Target, an AcrR family transcriptional regulator from Pseudomonadota: MKPRKTPRQARSAATVAAIFEAAIQVLLTDGYHGLTTTRVAARAGVSVGTMYQYFPHRHALLYAVLEDYLEEVIKALQDASDAFSGKPVAQMAEGLSRAYLDAKLRGMPGTRALYVVATELETAPLVDDIVRRAEHIIFRALATVSDATFDDLHKVTYALRVLMVGTVRAVLEGDASPASVATLRSELPLMCKAYLVGASRPRS

Starting nanobody (VHH), numbered sequentially like the target: EVQLVESGGGLVQPGRSLTLSCAASGFTLRGYYVGWYRQAPGKQRELVAAISGGYTDYADSVKGRFTISRDNAKNSIYLQMNSLRPEDTALYYCAALRASLGLLYWGQGTQVTVSS

The two are predicted to dock like this:
Amino acid sequence: MKPRKTPRQARSAATVAAIFEAAIQVLLTDGYHGLTTTRVAARAGVSVGTMYQYFPHRHALLYAVLEDYLEEVIKALQDASDAFSGKPVAQMAEGLSRAYLDAKLRGMPGTRALYVVATELETAPLVDDIVRRAEHIIFRALATVSDATFDDLHKVTYALRVLMVGTVRAVLEGDASPASVATLRSELPLMCKAYLVGASRPRS
Amino acid sequence: EVQLVESGGGLVQPGRSLTLSCAASGFTLRGYYVGWYRQAPGKQRELVAAISGGYTDYADSVKGRFTISRDNAKNSIYLQMNSLRPEDTALYYCAALRASLGLLYWGQGTQVTVSS
């Protein structure tokens, strides 16, 4: 049985969630260069003093928003790895690629704004950590498939990640039209499946 | 059970150093926005240092004297406090935040007293 949160803790968590949502809205409305902690505080309905209690500078806020989003992507990949563990390679390809794409799309249009944040801030340590963890998840997932083995699983893991990440980013950073997204939804699983089947050897 | 537990506080002379630790249990600290906060009697709580992903930030009053770090293997964060001043006297505590999950955890605090 979990202890209940105190009323003060519940209000504080809601306050920060409002700050994060406001940051996304300011990015969408005013752009990266127009975002200030003052504008975010105003949009969130909090005082400037309350804002500084959590985030002393806009970089800290934006980094925290980006990290929070990327952790949701990692969770989606892990959940798919678990759900498709031991399944045929074609099903694993579909599961991983759909989970990745769905996680990226769930945050739109905010996801597009966060690509700008990732470009403008020095985010290499965060991104490197996320990439390493994603590759670990994919590697372990591919090791479980029931009908295939891979001669060089590290190479296949790298190639699959680059395929998914690069393809999705190209569409979402581009025009991201409904037609482009619909094409990505159908074609990304097919591309991943074709690659993994072609890179594998049958296992009885 | 989820907990954040601080340690390392105490009485020290001005100019000396202390290291505070914050250990998380019941959840994995990686991926949380984590900070050290302090509250002196009669004053508002203020952020001292924060760490997110590997990016660190500091309040102007402690920049150059304090260093925040995280050890994911030990599920802990640390605050190295150098060149301590009487103005640093406060109750210090850590907090961990995952806004998209609606989660904000606070520790109980550890007292730091800087006095001759």

The site was mostly helical. The binder's CDR3 covered target S12, A13, V16 and F20 and reached the acidic D68 and E72, while CDR1 and CDR2 lay mainly along target Y54 to E67. All structures and effects on binding described here came from computation, not from experiment. Each mutant was compared with the parent sequence, the best design up to that point.

## Mutant 1: L103Y

Binder L103, in CDR3, only grazed target K5. Replacing it with tyrosine decreased predicted affinity, and leucine was kept. The ring packed against target K2, a new contact that did not explain the loss.

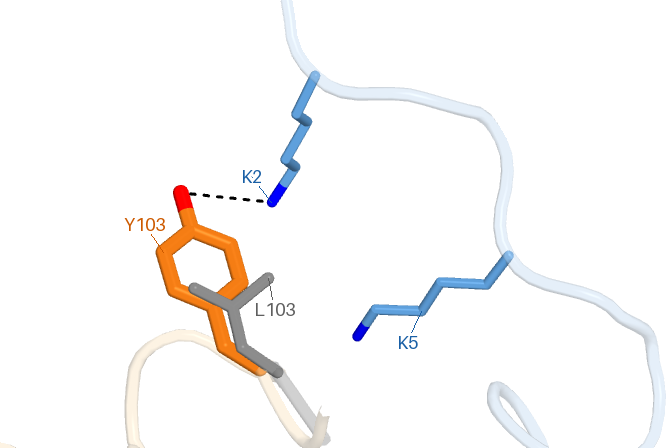
L103Y near target K2 and K5, with the old side chain gray, the new one orange and target residues blue. In every panel, a dashed line is a polar contact in that particular model; the text follows the consensus of the predictions, so the two can differ.

## Mutant 2: S52H

Histidine replaced CDR2 residue S52, which hydrogen-bonded to target E67. This mutant was predicted to bind far worse and was dropped. It could not be placed reliably on the target, perhaps because a ring did not fit where the small hydroxyl had.

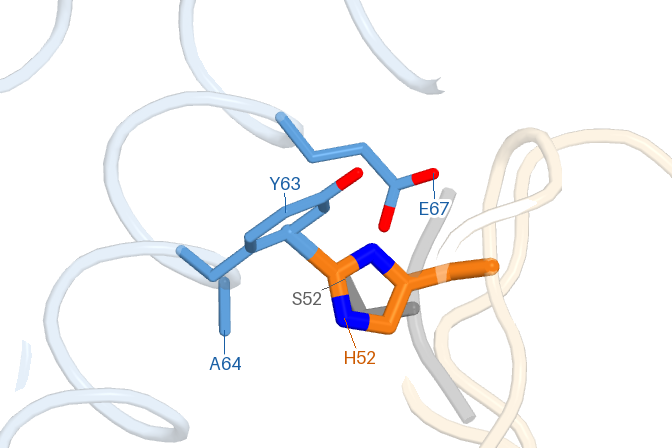
S52H beside target Y63, A64 and E67.

## Mutant 3: G31A, D57I, A99G, L104N

Binder G31 skimmed target E67 and E71, and binder D57 hydrogen-bonded to target H57. In CDR3, A99 packed against target V16 and F20, and L104 against target S12 and A13. Predicted affinity decreased sharply, leaving the parent sequence unchanged. No dependable complex emerged. Loss of nonpolar packing in CDR3 was a plausible cause, but no replacement was tested alone.

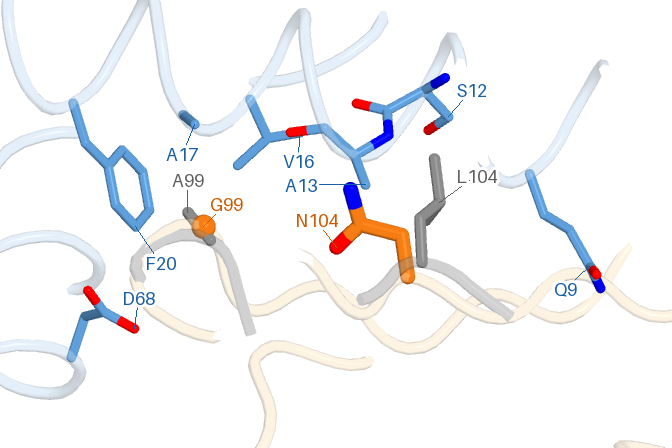
L104N and A99G with target S12, A13, V16, F20 and D68.

## Mutant 4: Y33I

In CDR1, Y33 hydrogen-bonded to the backbone of target Y54 and rested against target F55 and A64. Isoleucine was predicted to impair binding severely, so tyrosine stayed. The new contacts were uncertain, but isoleucine lacks both the hydroxyl and the flat ring that probably suited this surface.

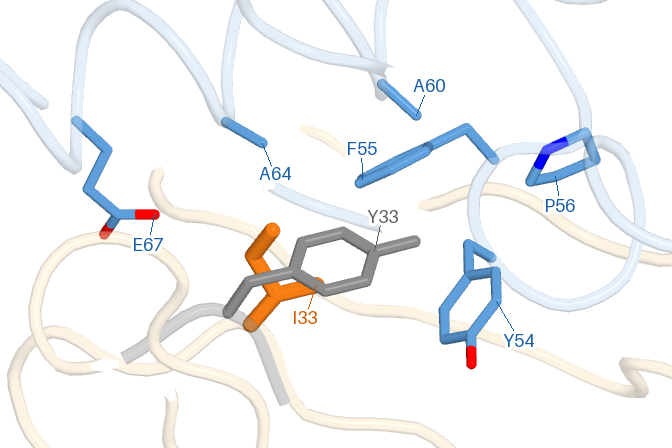
Y33I facing target Y54, F55 and A64.

## Mutant 5: Y55H

The ring of CDR2 residue Y55 lay against target H59, A60 and Y63. With histidine there, predicted affinity was much lower, and the replacement was discarded. Although the binding geometry was unresolved, a smaller, more polar ring may have covered this patch poorly.

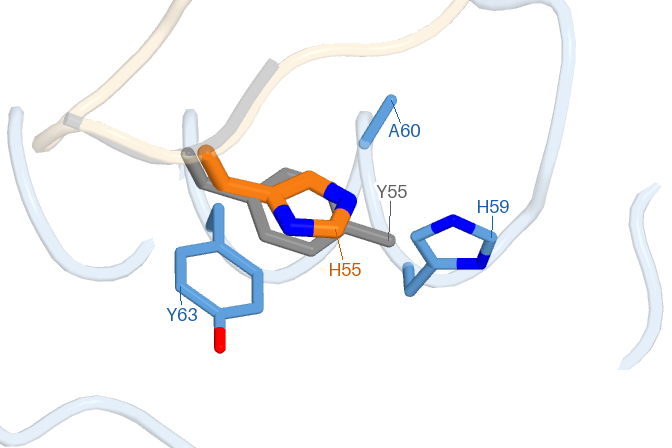
Y55H against target H59, A60 and Y63.

## Mutant 6: R30Y, Y55L, L97M, L101R

Besides removing the binder's Y55 ring, this mutant altered R30, which sat against the like-charged target R133, L97, which contacted target V16, and L101, which brushed target E72. It was predicted to bind worse and was set aside. Without a trustworthy structure, any relief of charge repulsion could not be separated from the other changes.

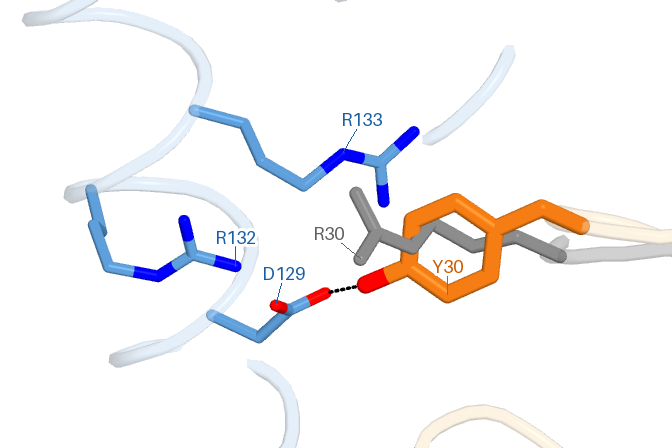
R30Y near target D129, R132 and R133.

## Mutant 7: S52Y, Y55N, L103F, L104E

In CDR2, S52 bonded to target E67 and Y55 covered target H59, A60 and Y63. In CDR3, L103 lay near target K5 and L104 against target S12 and A13. The combination greatly decreased predicted affinity and was not retained. Its placement was uncertain. Crowding at binder position 52, the lost ring and a charge beside target A13 could each have contributed.

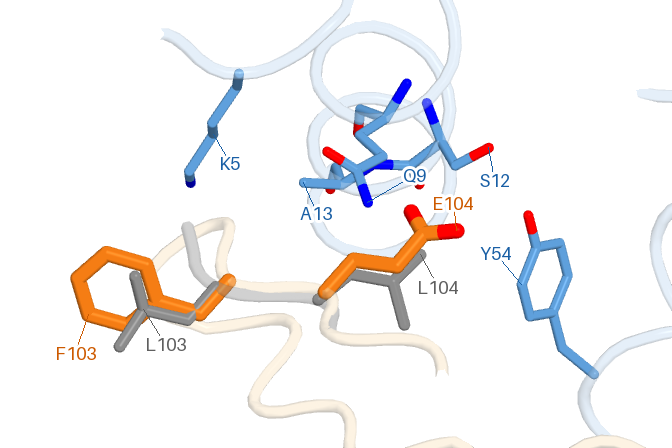
L104E and L103F laid onto the parent's pose, with target K5, S12, A13 and Y54.

## Mutant 8: G53N, Y55W, L101H, L103D

The backbone of binder G53 hydrogen-bonded to target E67, close to the patch covered by binder Y55. The two CDR3 leucines made only glancing contact with target E72 and K5. Predicted affinity was far lower, and the starting design remained the parent sequence. No reliable arrangement was found, though added bulk may have disturbed CDR2.

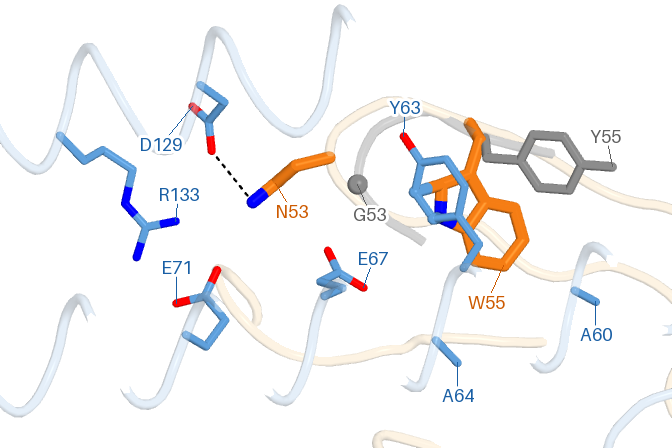
G53N and Y55W with target A60, Y63 and E67.

## Mutant 9: D57A

CDR2 residue D57 packed against target P56, H57 and A60 and hydrogen-bonded to that histidine. Alanine was predicted to improve binding, and this mutant became the parent sequence. Binder A57 touched only target P56, while binder Y55 gained packing against target H57. The aspartate's hydrogen bond may not have repaid the cost of drawing a charge out of water.

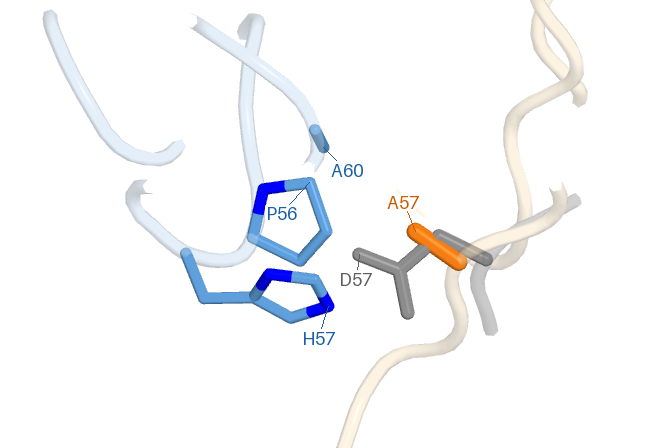
D57A beside target P56, H57 and A60.

## Mutant 10: R30T, Y55R, R98M, A99G

Binder R30 now formed a salt bridge with target D129, as binder R98 did with target D68 and E72. Binder Y55 and A99 packed against target Y63 and F20, respectively. The replacements were predicted to impair binding greatly, and none was kept. The complex was ill-defined, but lost charge pairing and lost packing were both likely contributors.

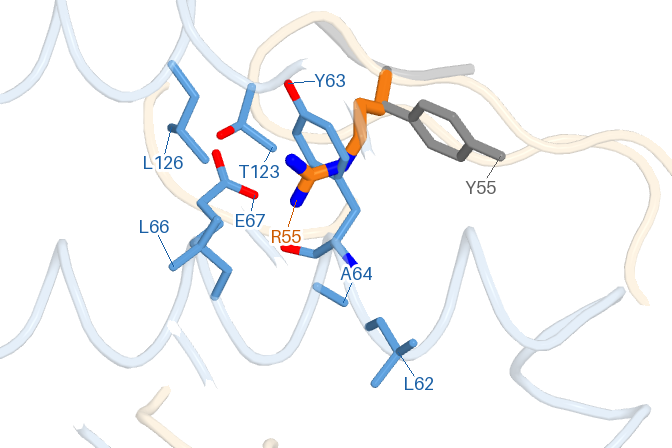
Y55R laid onto the parent's pose, near target Y63, E67 and L126.

## Mutant 11: G31D

Aspartate replaced CDR1 residue G31, which lay at the fringe of target E67 and E71. Predicted affinity decreased steeply, so glycine stayed. No firm contacts could be assigned. The two glutamates may have repelled the new carboxylate, or the loop may have needed glycine's backbone freedom.

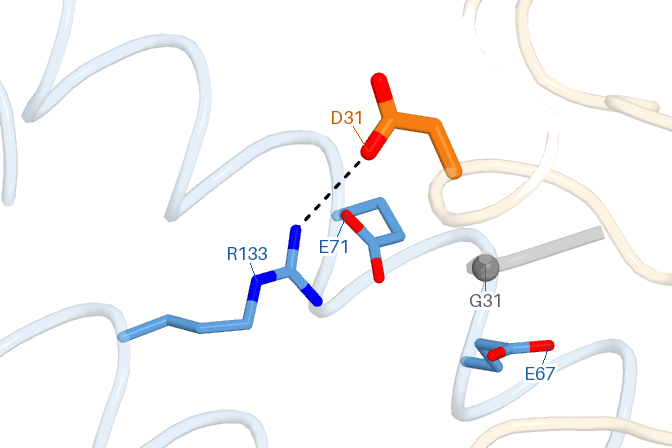
G31D near target E67, E71 and R133.

## Mutant 12: R98N

From CDR3, R98 formed salt bridges with target D68 and E72 and leaned on target E71. The asparagine mutant was predicted to bind much worse and was dropped. Its orientation was unreliable, but a short, neutral amide presumably could not match arginine's reach or charge at this acidic patch.

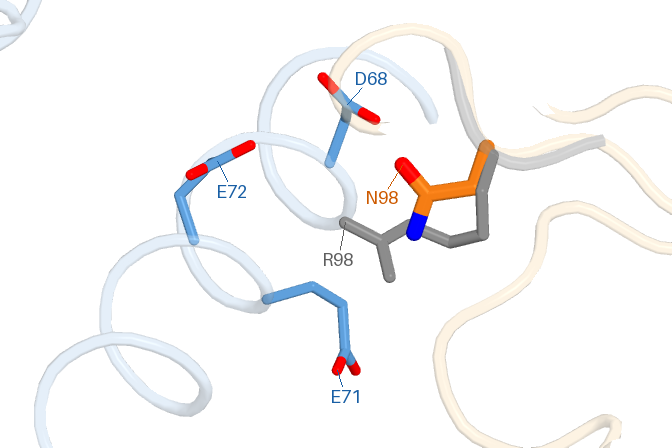
R98N opposite target D68, E71 and E72.

## Mutant 13: L104F

CDR3 residue L104 rested on target S12 and A13. Predicted affinity increased with phenylalanine, which joined A57 in the parent sequence. The ring kept those contacts and also reached target V16 and Y54, probably filling the space more completely. Binder framework residue Y37 regained a hydrogen bond to the backbone of target Q53.

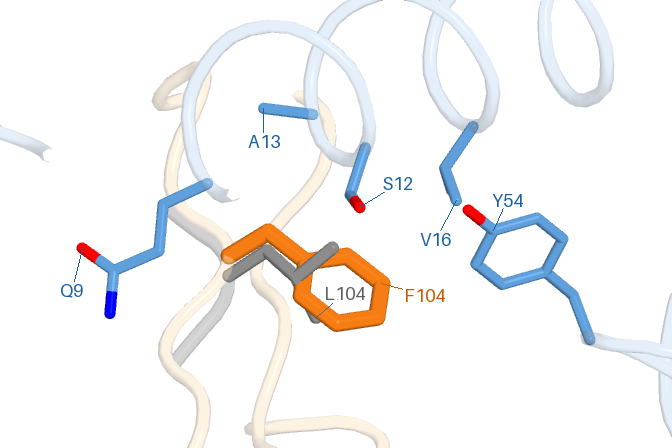
L104F among target S12, A13, V16 and Y54.

## Mutant 14: G53S, T56A, L97S, L103A

In CDR2, G53 bonded through its backbone to target E67, while T56 had no persistent partner. In CDR3, L97 packed against target V16, and L103 grazed target K5 and A13. Predicted affinity was higher, and all four replacements entered the parent sequence.

Binder S53 made backbone hydrogen bonds to target Y63 and E67, whereas S97 scarcely reached target V16, and contacts at binder positions 56 and 103 were unchanged. Binder W106 gained a backbone hydrogen bond to target Q9, but binder R70 lost a salt bridge to target E67, and binder R98 a bond to the backbone of target D68. The new bonds may have outweighed these losses, though no single replacement could be credited.

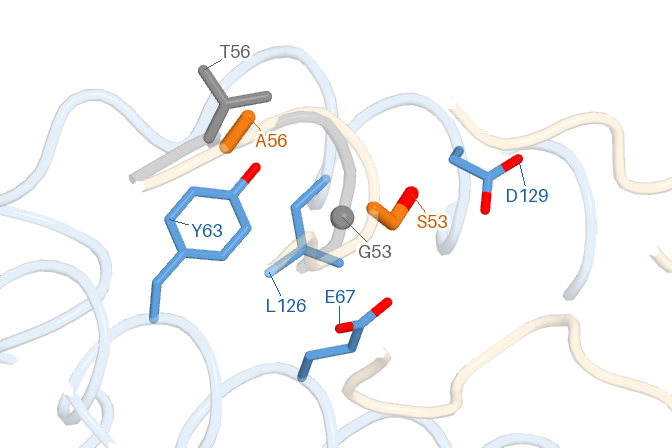
G53S and T56A with target Y63, E67, L126 and D129.

## Mutant 15: G31I, Y33V, S52N, R98N

Binder G31 bordered target E67 and E71, Y33 bonded to the backbone of target Y54, S52 now packed against target Y63, and R98 paired with target D68 and E72. Replacing all four was predicted to impair binding heavily, and the parent sequence stood. No credible complex resulted, consistent with the earlier single replacements at each of these positions.

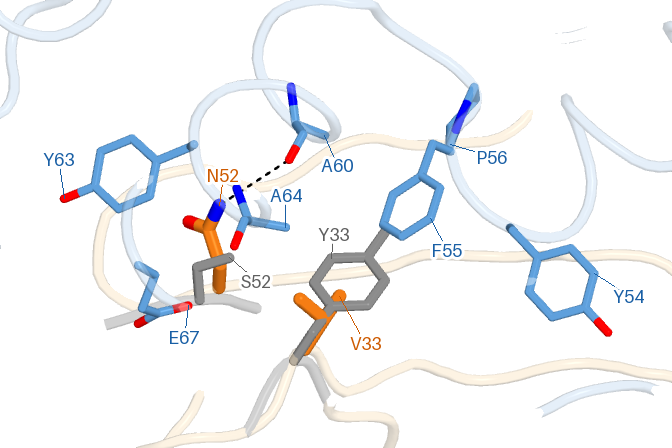
Y33V and S52N with target Y54, F55, Y63 and E67.

## Mutant 16: F104L

Binder F104, which contacted target S12, A13, V16 and Y54, was returned to leucine. Predicted affinity was far lower, so phenylalanine remained. The mutant had no well-defined placement, although earlier parents had accommodated leucine. Possibly the ring mattered more once L97S had weakened another contact with target V16.

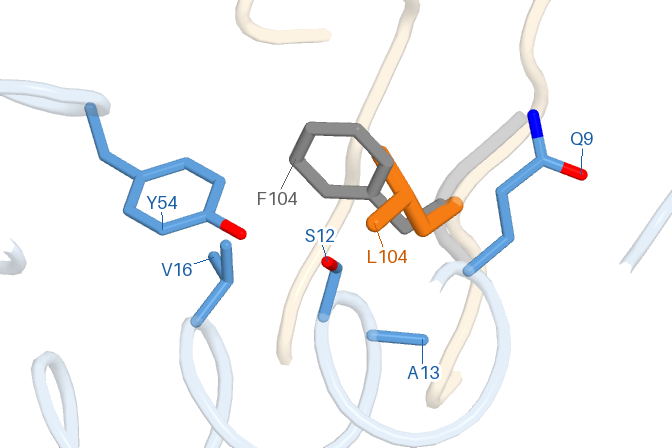
F104L beside target S12, A13, V16 and Y54.

## The resulting design

The best design carried G53S, T56A, D57A, L97S, L103A and L104F. It was predicted to bind far better than the start, through a confidently modelled interface.

Final sequence: EVQLVESGGGLVQPGRSLTLSCAASGFTLRGYYVGWYRQAPGKQRELVAAISSGYAAYADSVKGRFTISRDNAKNSIYLQMNSLRPEDTALYYCAASRASLGAFYWGQGTQVTVSS

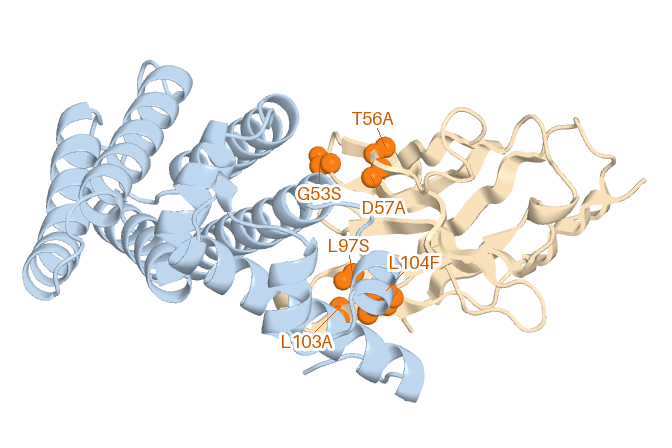
The whole final complex, with the target pale blue, the binder pale orange and side chains that differ from the start as orange spheres.

The predictions favored aromatic side chains at three binder positions: Y33 against target Y54, F55 and A64; Y55 against target H57, H59, A60 and Y63; and F104 against target S12, A13, V16 and Y54. They also favored a long, positive side chain at binder position 98 for target D68 and E72, where binder A99 and S100 added hydrogen bonds.

Around these anchors, the predictions preferred small binder residues: glycine at 31, serine at 52 and alanine at 57. Binder S53, A56, S97 and A103 were supported only as a group. The changes to avoid, as modelled, were shrinking the aromatic anchors, removing the charge and reach of R98, placing aspartate at 31 or 57, and introducing a ring at 52 or 103.